The target is a ParB/Sulfiredoxin domain-containing protein from unclassified Acidobacteriota.

Target sequence: MKFTHHGLQIEMPDNWWTEARMSGFVPVFKAYRVNHSLFQNVREVPLEYVGPVSCNARVGIFSDSEEEGSARERVLRILRGFRFDDAIPPVEIVEGQAGYPYRYKLVHGAHRFYCSLAAGFKCVPSIEGCDGGEGSGIVRR

Starting binder: MSIRLGGIEFDEEAAKYLKLFIRIRERKGKLSKEEKRRIFKIQKKRMKKEGIDKRVIRYLEDYFL

This is the structural model for those sequences.
């Protein structure tokens, strides 16, 4: 399954979608459910206000890596959470700095964000994150 | 009382670690990837010693890092 986000090309293996029983899934709400007793100041932020993550051309968002382990397990857990309406942690965003062409920058929760895009959610539950200290690495979680 | 998050059940002991990692991400400012790994390594040893379920530990690792 292929989709784009602000020109970033993204591909999720089709068998992950069917394995999570996402066939025919239609969001009831704008964003996935969060546990508000655990997370404060959660906002629903439109996906198009958030800039695309930086990707190494050789390592996609939904690819496994030695350092981060199985993207498949994380993605299936997220998609099943959508399917069964489980509470899922909000993503973390910051306001875009000068020279950044998008309102927000994603700093944590890339899998939850792009699973939301693939599922047809219009928004993502978000809290204030902290930019920096993560080096020049790719945001993959 | 247990907490369910991401399809994982957290008993009272596991929920303490969940809340700890949520608080660390909220309060610690700009943590490098290496600093987060060091913090998690310490807590992983404690969780294993306390008998916390491996699936819970893996979920917390995926969330925190």
């Amino acid at each position: 399954m292929k989709f784009t986000h602000h020109g970033l090309q993204i591909e999720m293996p089709d068998n992950w979608w069917t394995e999570a029983r996402m066939s025919g899934f239609v969001p009831v709400f704008k964003a996935y459910r969060v546990n508000h007793s655990l997370f404060q100041n959660v906002r629903e932020v439109p996906l198009e206000y958030v800039g695309p993550v930086s990707c190494n051309a050789r390592v996609g968002i939904f690819s496994d890596s030695e350092e981060e382990g199985s993207a498949r397990e994380r993605v299936l857990r997220i998609l099943r959470g959508f399917r069964f309406d489980d509470a899922i942690p909000p993503v973390e965003i910051v306001e875009g700095q000068a020279g950044y062409p998008y309102r927000y920058k994603l700093v944590h929760g890339a899998h939850r964000f792009y699973c939301s895009l693939a599922a047809g959610f219009k928004c993502v539950p978000s809290i204030e994150g902290c930019d920096g200290g993560e080096g020049s690495g790719i945001v993959r979680r | 009382m247990s907490i369910r998050l991401g399809g994982i059940e957290f008993d009272e002991e596991a929920a303490k670690y969940l809340k700890l990692f949520i608080r660390i991400r909220e309060r610690k400012g700009k943590l490098s990837k290496e600093e987060k790994r060091r913090i998690f390594k310490i807590q992983k040893k404690r969780m294993k010693k306390e008998g916390i379920d491996k699936r819970v530990i893996r979920y917390l690792e995926d969330y925190f890092l």

All structures and effects on binding described here are computer predictions, not laboratory measurements.

## Positions 29 and 59

We begin with proline in place of the binder's Gly29 and phenylalanine in place of its Tyr59. This variant comes out ahead in the prediction and becomes the working design. Pro29 rests against the target's Cys130, which glycine only grazed. Phe59, lacking tyrosine's hydroxyl, stays against the target's Arg77 and also reaches its Pro89. Either added nonpolar contact could explain the gain.

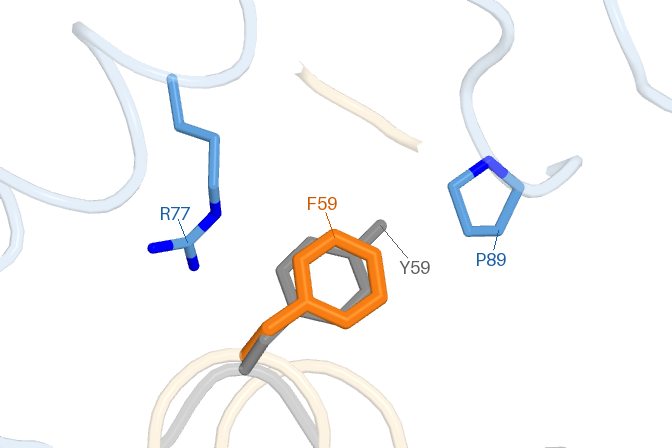
Phenylalanine in place of Tyr59 near Arg77 and Pro89, with the old side chain gray, the new one orange and target residues blue. Each close-up shows one of several predicted models, with close polar atoms joined by dashes; the text goes by what most predictions agree on, which may be fewer bonds.

## Positions 5 and 25

With tyrosine in place of both Leu5 and Arg25, the prediction puts the variant far behind, and no reliable pose emerges. Leu5 lay against the target's Leu38 and Ala87, while Arg25 formed a salt bridge with its Glu92 and leaned on its His108. Tyrosine may be too bulky for the first site and lacks the charge for the second.

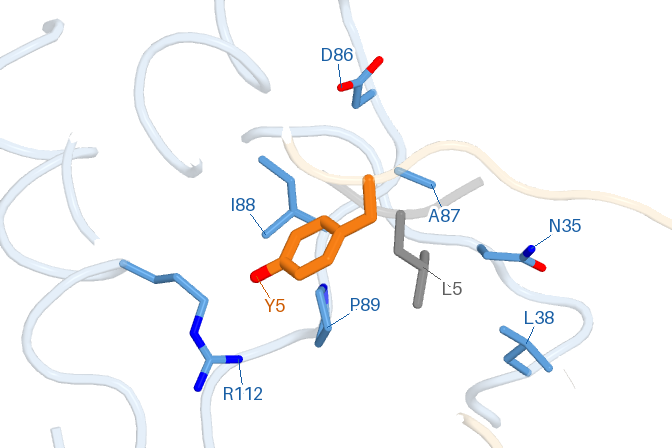
Tyrosine in place of Leu5, with the target's Leu38, Ala87, Ile88 and Pro89.

## Positions 4 and 62

Valine in place of Arg4 and methionine in place of Asp62 come out far behind. Arg4 paired with the target's Asp86, and Asp62 with its Arg74 and Arg77. Methionine packs against the target's Glu73 and Arg74, but neither new residue can form a salt bridge, which probably accounts for the drop.

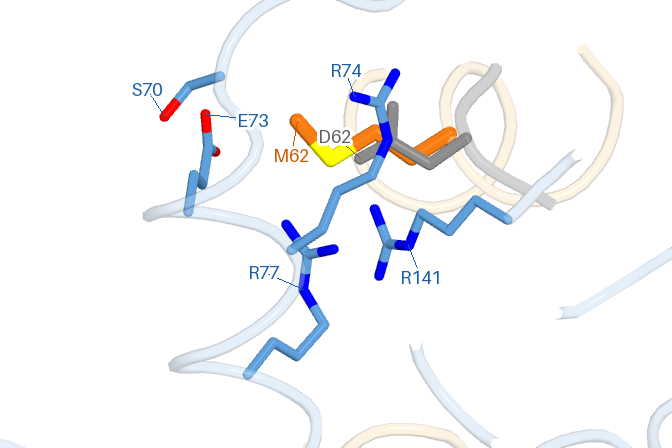
Methionine in place of Asp62, near the target's Glu73, Arg74 and Arg77.

## Positions 4 and 25

Next come alanine in place of Arg4 and histidine in place of Arg25. The variant falls far behind, with no trustworthy pose. Alanine is uncharged and histidine mostly so, and the lost pairings with the target's Asp86 and Glu92 are both suspects.

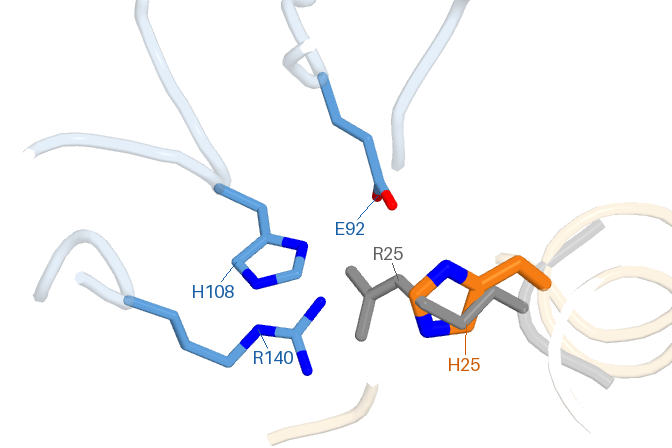
Histidine in place of Arg25, with the target's Glu92 and His108.

## Positions 6 and 33

Glutamate in place of Gly6, with arginine in place of Lys33, comes out ahead in the prediction, and we carry both forward. Glycine offered only a backbone hydrogen bond to the target's Ala87. Glu6 keeps it, lays its side chain against the target's Arg77, Ile88 and Pro89, and forms a salt bridge with that arginine. Arg33 simply preserves lysine's pairing with the target's Glu68. The new contacts point to Glu6, though neither mutation is tested alone.

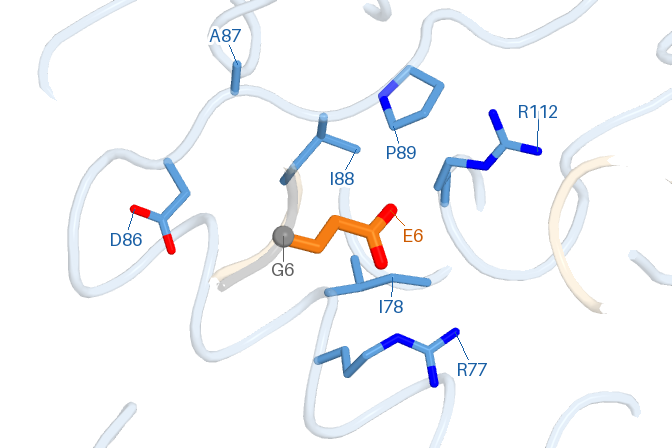
Glutamate in place of Gly6, among the target's Arg77, Ala87, Ile88 and Pro89.

## Positions 32 and 61

Threonine in place of Ser32 and arginine in place of Glu61 leave the prediction about level, so the working design stays. Position 32 has no lasting contact either way. Glu61 only brushed the target's Arg141, whereas Arg61 hydrogen-bonds to the backbone of the target's Glu67 and Glu68. It also approaches the target's Arg74, and repulsion may cancel the benefit.

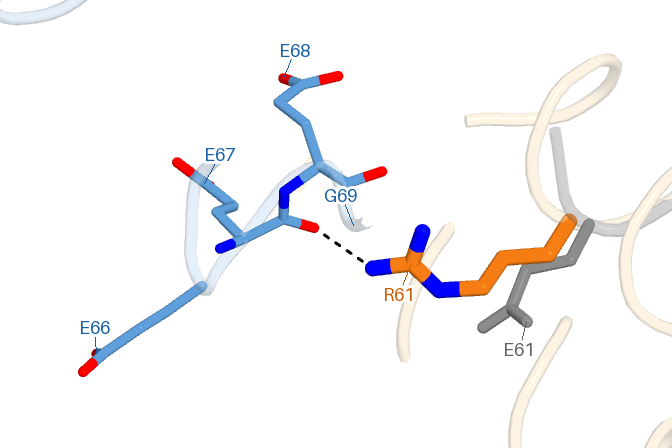
Arginine in place of Glu61, beside the target's Glu67 and Glu68.

## Positions 36 and 61

Now we put arginine in place of both Lys36 and Glu61, and the variant comes out roughly even. Arg61 makes the same hydrogen bonds to the target's backbone, again near its Arg74. Lys36 had no steady partner, and Arg36 gains only a like-charged neighbor, the target's Arg140. Neither mutation is kept.

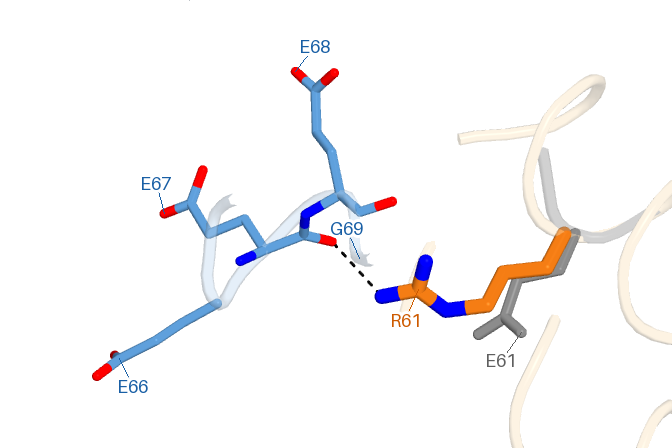
Arginine in place of Glu61, with target residues Glu66 through Gly69.

## Positions 8 and 50

With valine in place of Ile8 and alanine in place of Glu50, the prediction hardly moves, and the working design stands. The shorter valine nearly loses isoleucine's contact with the target's Arg77, suggesting that this contact matters little. Position 50 has no steady contact before or after.

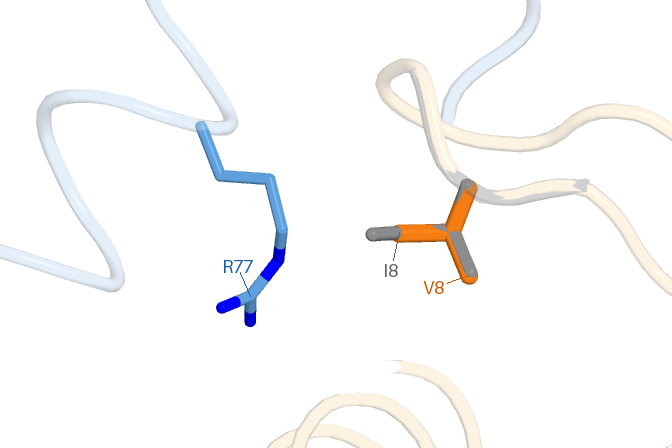
Valine in place of Ile8, beside the target's Arg77.

## Positions 6 and 8

Aspartate in place of Glu6 and leucine in place of Ile8 come out behind. Asp6 retains the salt bridge to the target's Arg77 but, one carbon shorter, stops packing against that residue and the target's Ile88 and Pro89. Leu8 only skims the same arginine. Since valine did likewise at no apparent cost, aspartate is the likelier cause.

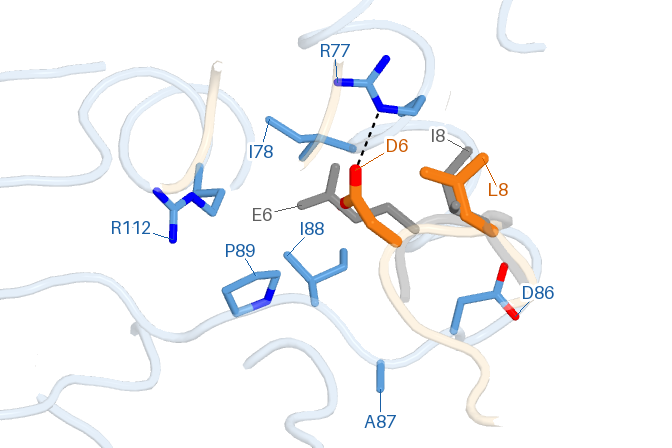
Aspartate in place of Glu6 and leucine in place of Ile8, near the target's Arg77, Ile88 and Pro89.

## Positions 6 and 29

Tryptophan in place of both Glu6 and Pro29 lands far behind in the prediction. Trp6 spreads farther, reaching the target's Ile78 and Arg112, but gives up the salt bridge to its Arg77. Trp29 scarcely meets the target's Cys130, and the binder's Phe59 and Tyr63 each lose an interaction. The large rings may disturb the surrounding fit.

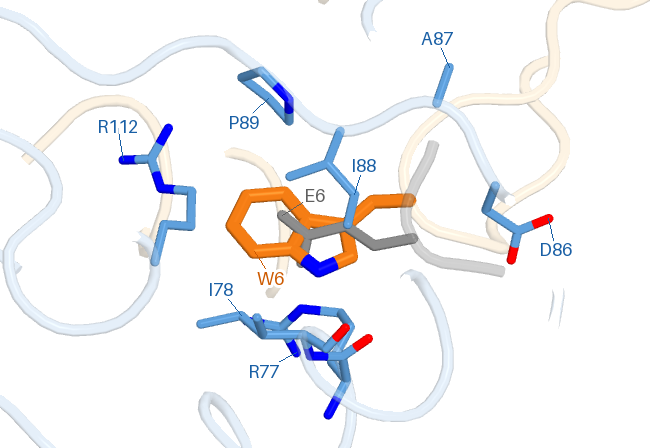
Tryptophan in place of Glu6, with the target's Arg77, Ile78, Ile88, Pro89 and Arg112.

## Positions 5 and 33

For serine in place of Leu5 and glutamate in place of Arg33, the result is far behind, without a dependable pose. Serine is small and polar where leucine covered the target's Leu38 and Ala87. Glutamate brings negative charge where arginine paired with the target's Glu68. Either could be responsible.

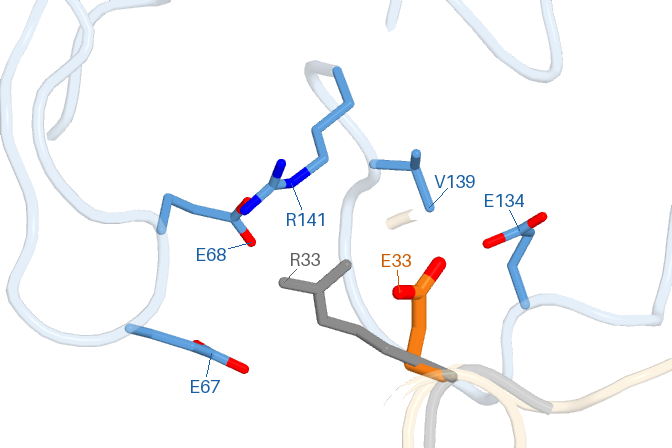
Glutamate in place of Arg33, laid onto the earlier design's pose near the target's Glu67, Glu68 and Glu134.

## Positions 3 and 37

Valine in place of Ile3 and lysine in place of Arg37 come out about level and are not kept. Valine loosens the contact with the target's Leu38, while lysine forms a salt bridge with the target's Glu67, which arginine only grazed. These effects may offset each other, or both may be minor.

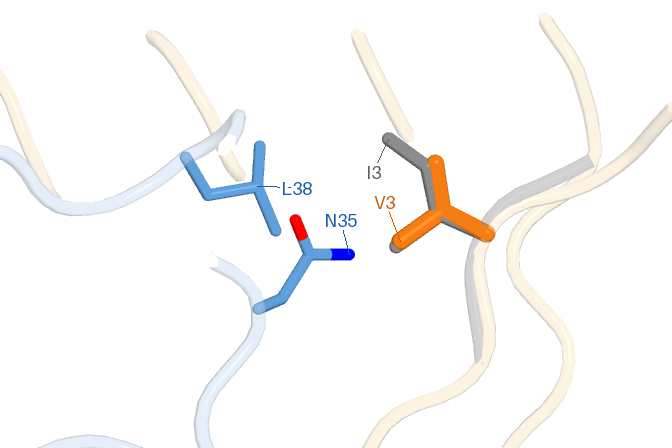
Valine in place of Ile3, near the target's Asn35 and Leu38.

## Positions 31 and 61

Here we have alanine in place of Leu31 and methionine in place of Glu61, and the prediction sets the pair far behind. Neither position holds the target steadily before or after, so their contacts do not explain this. Elsewhere, the binder's Arg25 stops packing on the target's His108, and its Lys30 leaves the target's Cys130. Perhaps Leu31 supports the binder's own shape.

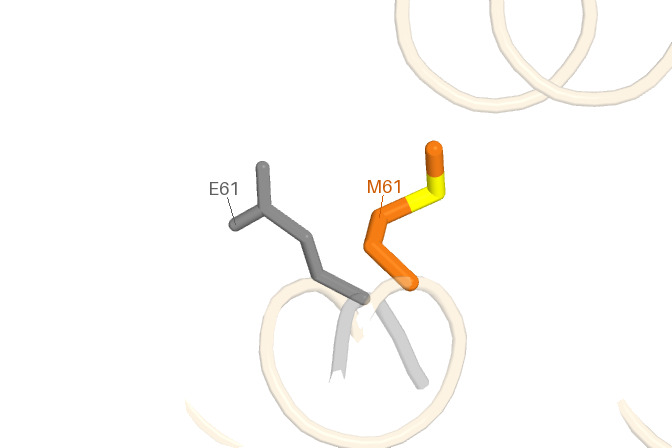
Methionine in place of Glu61, with no target residue close enough to draw.

## Positions 6 and 8 again

Aspartate in place of Glu6, this time with asparagine in place of Ile8, comes out behind. Asp6 now keeps both the packing and the salt bridge, so lost packing cannot be the whole explanation for aspartate. Asn8 hardly reaches the target's Arg77, and the binder's Phe59, Asp62 and Tyr63 each lose an interaction. The shorter acid may hold on at its neighbors' expense.

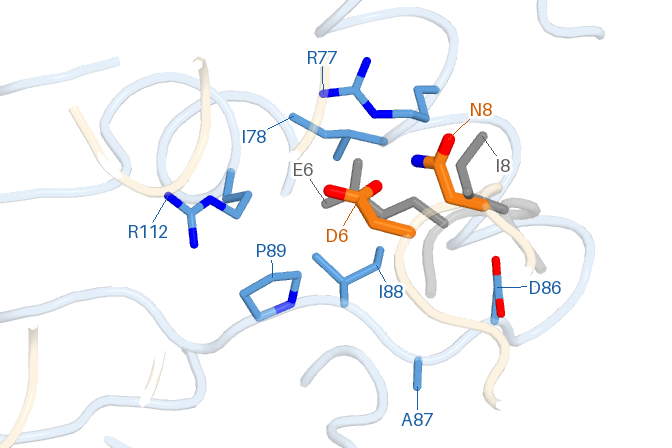
Aspartate in place of Glu6 and asparagine in place of Ile8, near the target's Arg77, Ile88 and Pro89.

## Positions 25 and 37

The prediction places tyrosine in place of Arg25, with methionine in place of Arg37, far behind. Neither new residue finds a steady contact, and the binder's Arg33 loses its salt bridge. Arg37 had little to give up, whereas Arg25 held the target's Glu92 and His108. Every variant replacing Arg25 has fallen far behind, which implicates it, although each carries another mutation.

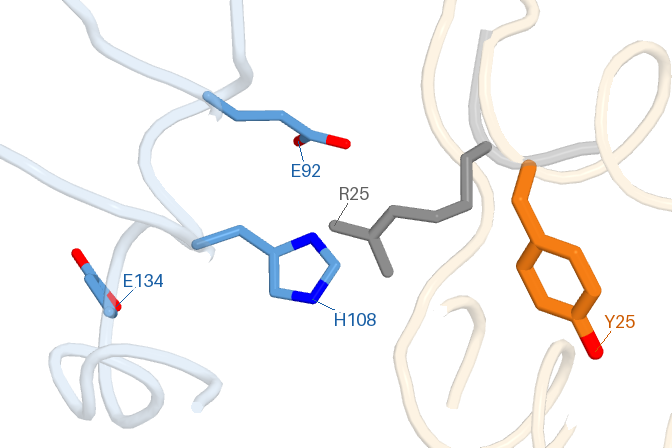
Tyrosine in place of Arg25, with the target's Glu92, His108 and Glu134.

## Positions 33 and 59

Glutamine in place of Arg33 and methionine in place of Phe59 come out on a par with the working design, which we retain. Glutamine gives up the salt bridge to the target's Glu68, suggesting that it is dispensable. Methionine keeps phenylalanine's contact with the target's Pro89 and adds its Arg77, so a flexible nonpolar chain seems to serve here too.

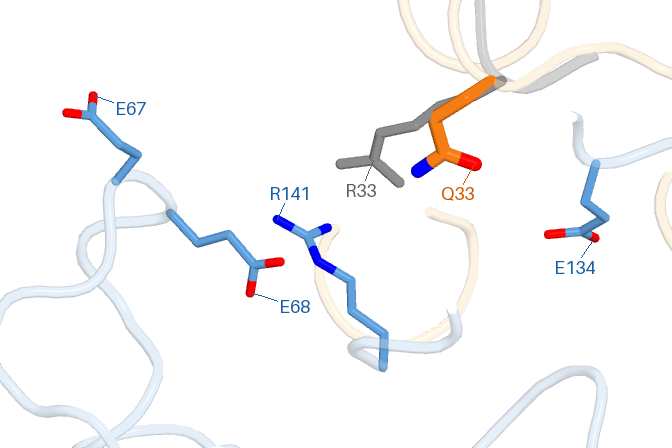
Glutamine in place of Arg33, near the target's Glu67, Glu68 and Glu134.

## Positions 3 and 6

With valine in place of Ile3 and leucine in place of Glu6, the variant comes out behind. Val3 loses the target's Leu38. Leu6 packs well against the target's Arg77, Ile78, Ile88 and Pro89 but cannot form a salt bridge. Because Val3 was tolerated earlier, the missing charge is the stronger suspect.

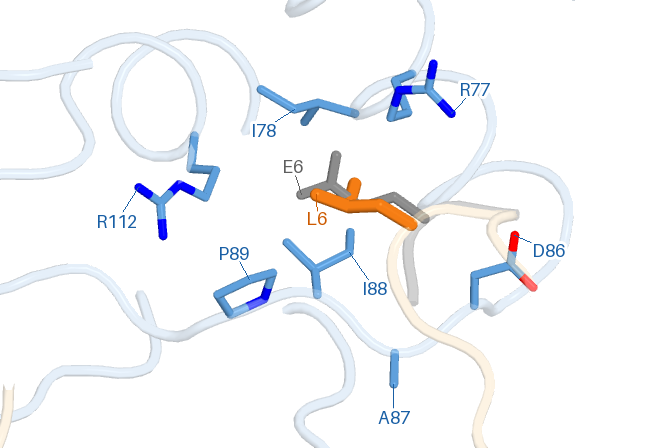
Leucine in place of Glu6, among the target's Arg77, Ile78, Ile88 and Pro89.

## Positions 59 and 61

Glutamate in place of Phe59 and tyrosine in place of Glu61 finish behind in the prediction. Glu59 trades contact with the target's Pro89 for salt bridges to its Arg74 and Arg77, while the binder's Glu6 loses its hold on that same Arg77. The acids may be competing for one partner. Tyr61 merely brushes the target's Glu67.

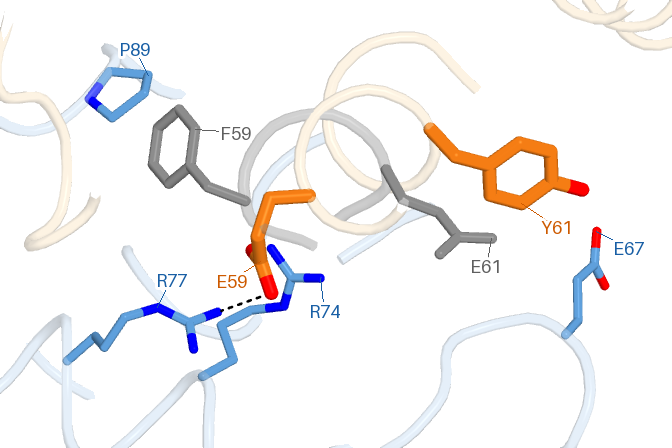
Glutamate in place of Phe59 and tyrosine in place of Glu61, with the target's Glu67, Arg74, Arg77 and Pro89.

## Positions 18 and 59

Methionine in place of Leu18 and histidine in place of Phe59 come out far behind. Position 18 touches the target only lightly with either residue. The more polar His59 leaves the target's Pro89 and only grazes its Arg77. Losing that nonpolar contact plausibly hurts, though Met18 could also contribute.

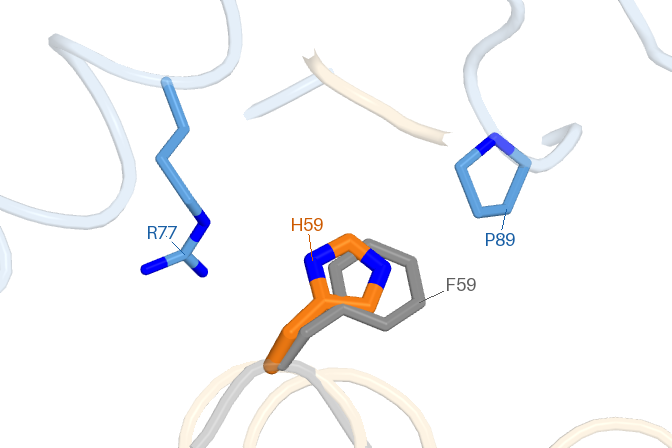
Histidine in place of Phe59, near the target's Arg77 and Pro89.

## What the target wants

The best design overall carries Glu6, Pro29, Arg33 and Phe59. It comes out ahead of the starting binder, with a confidently predicted interface.

Final binder: MSIRLEGIEFDEEAAKYLKLFIRIRERKPKLSREEKRRIFKIQKKRMKKEGIDKRVIRFLEDYFL

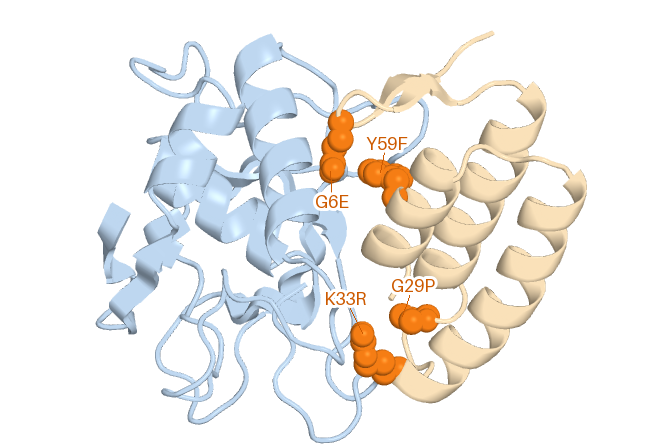
The final complex, with the target pale blue, the binder pale orange and side chains that differ from the start as orange spheres.

The predictions favor nonpolar cover over the target's Leu38, Phe39 and Pro89, supplied by the binder's Leu5, Ile22, Phe59 and Tyr63. Position 5 does best as leucine, while position 59 accepts phenylalanine or methionine. The binder's Pro29 adds a compact contact with the target's Cys130.

Around that patch, they favor matched charges: binder arginines at 4 and 25 for the target's Asp86 and Glu92, and the binder's Asp62 for the target's Arg74 and Arg77. At binder position 6, glutamate is preferred, apparently for combining the right reach with a charge that complements the target's Arg77.

Binder positions 3, 8, 32, 36 and 50 appear to tolerate conservative or small replacements. The predictions argue against removing the charges at 4, 6, 25 and 62, putting tryptophan at 6 or 29, placing glutamate or histidine at 59, or assuming that Leu31 is free to change. Because every mutation comes paired with another, these preferences remain inferences.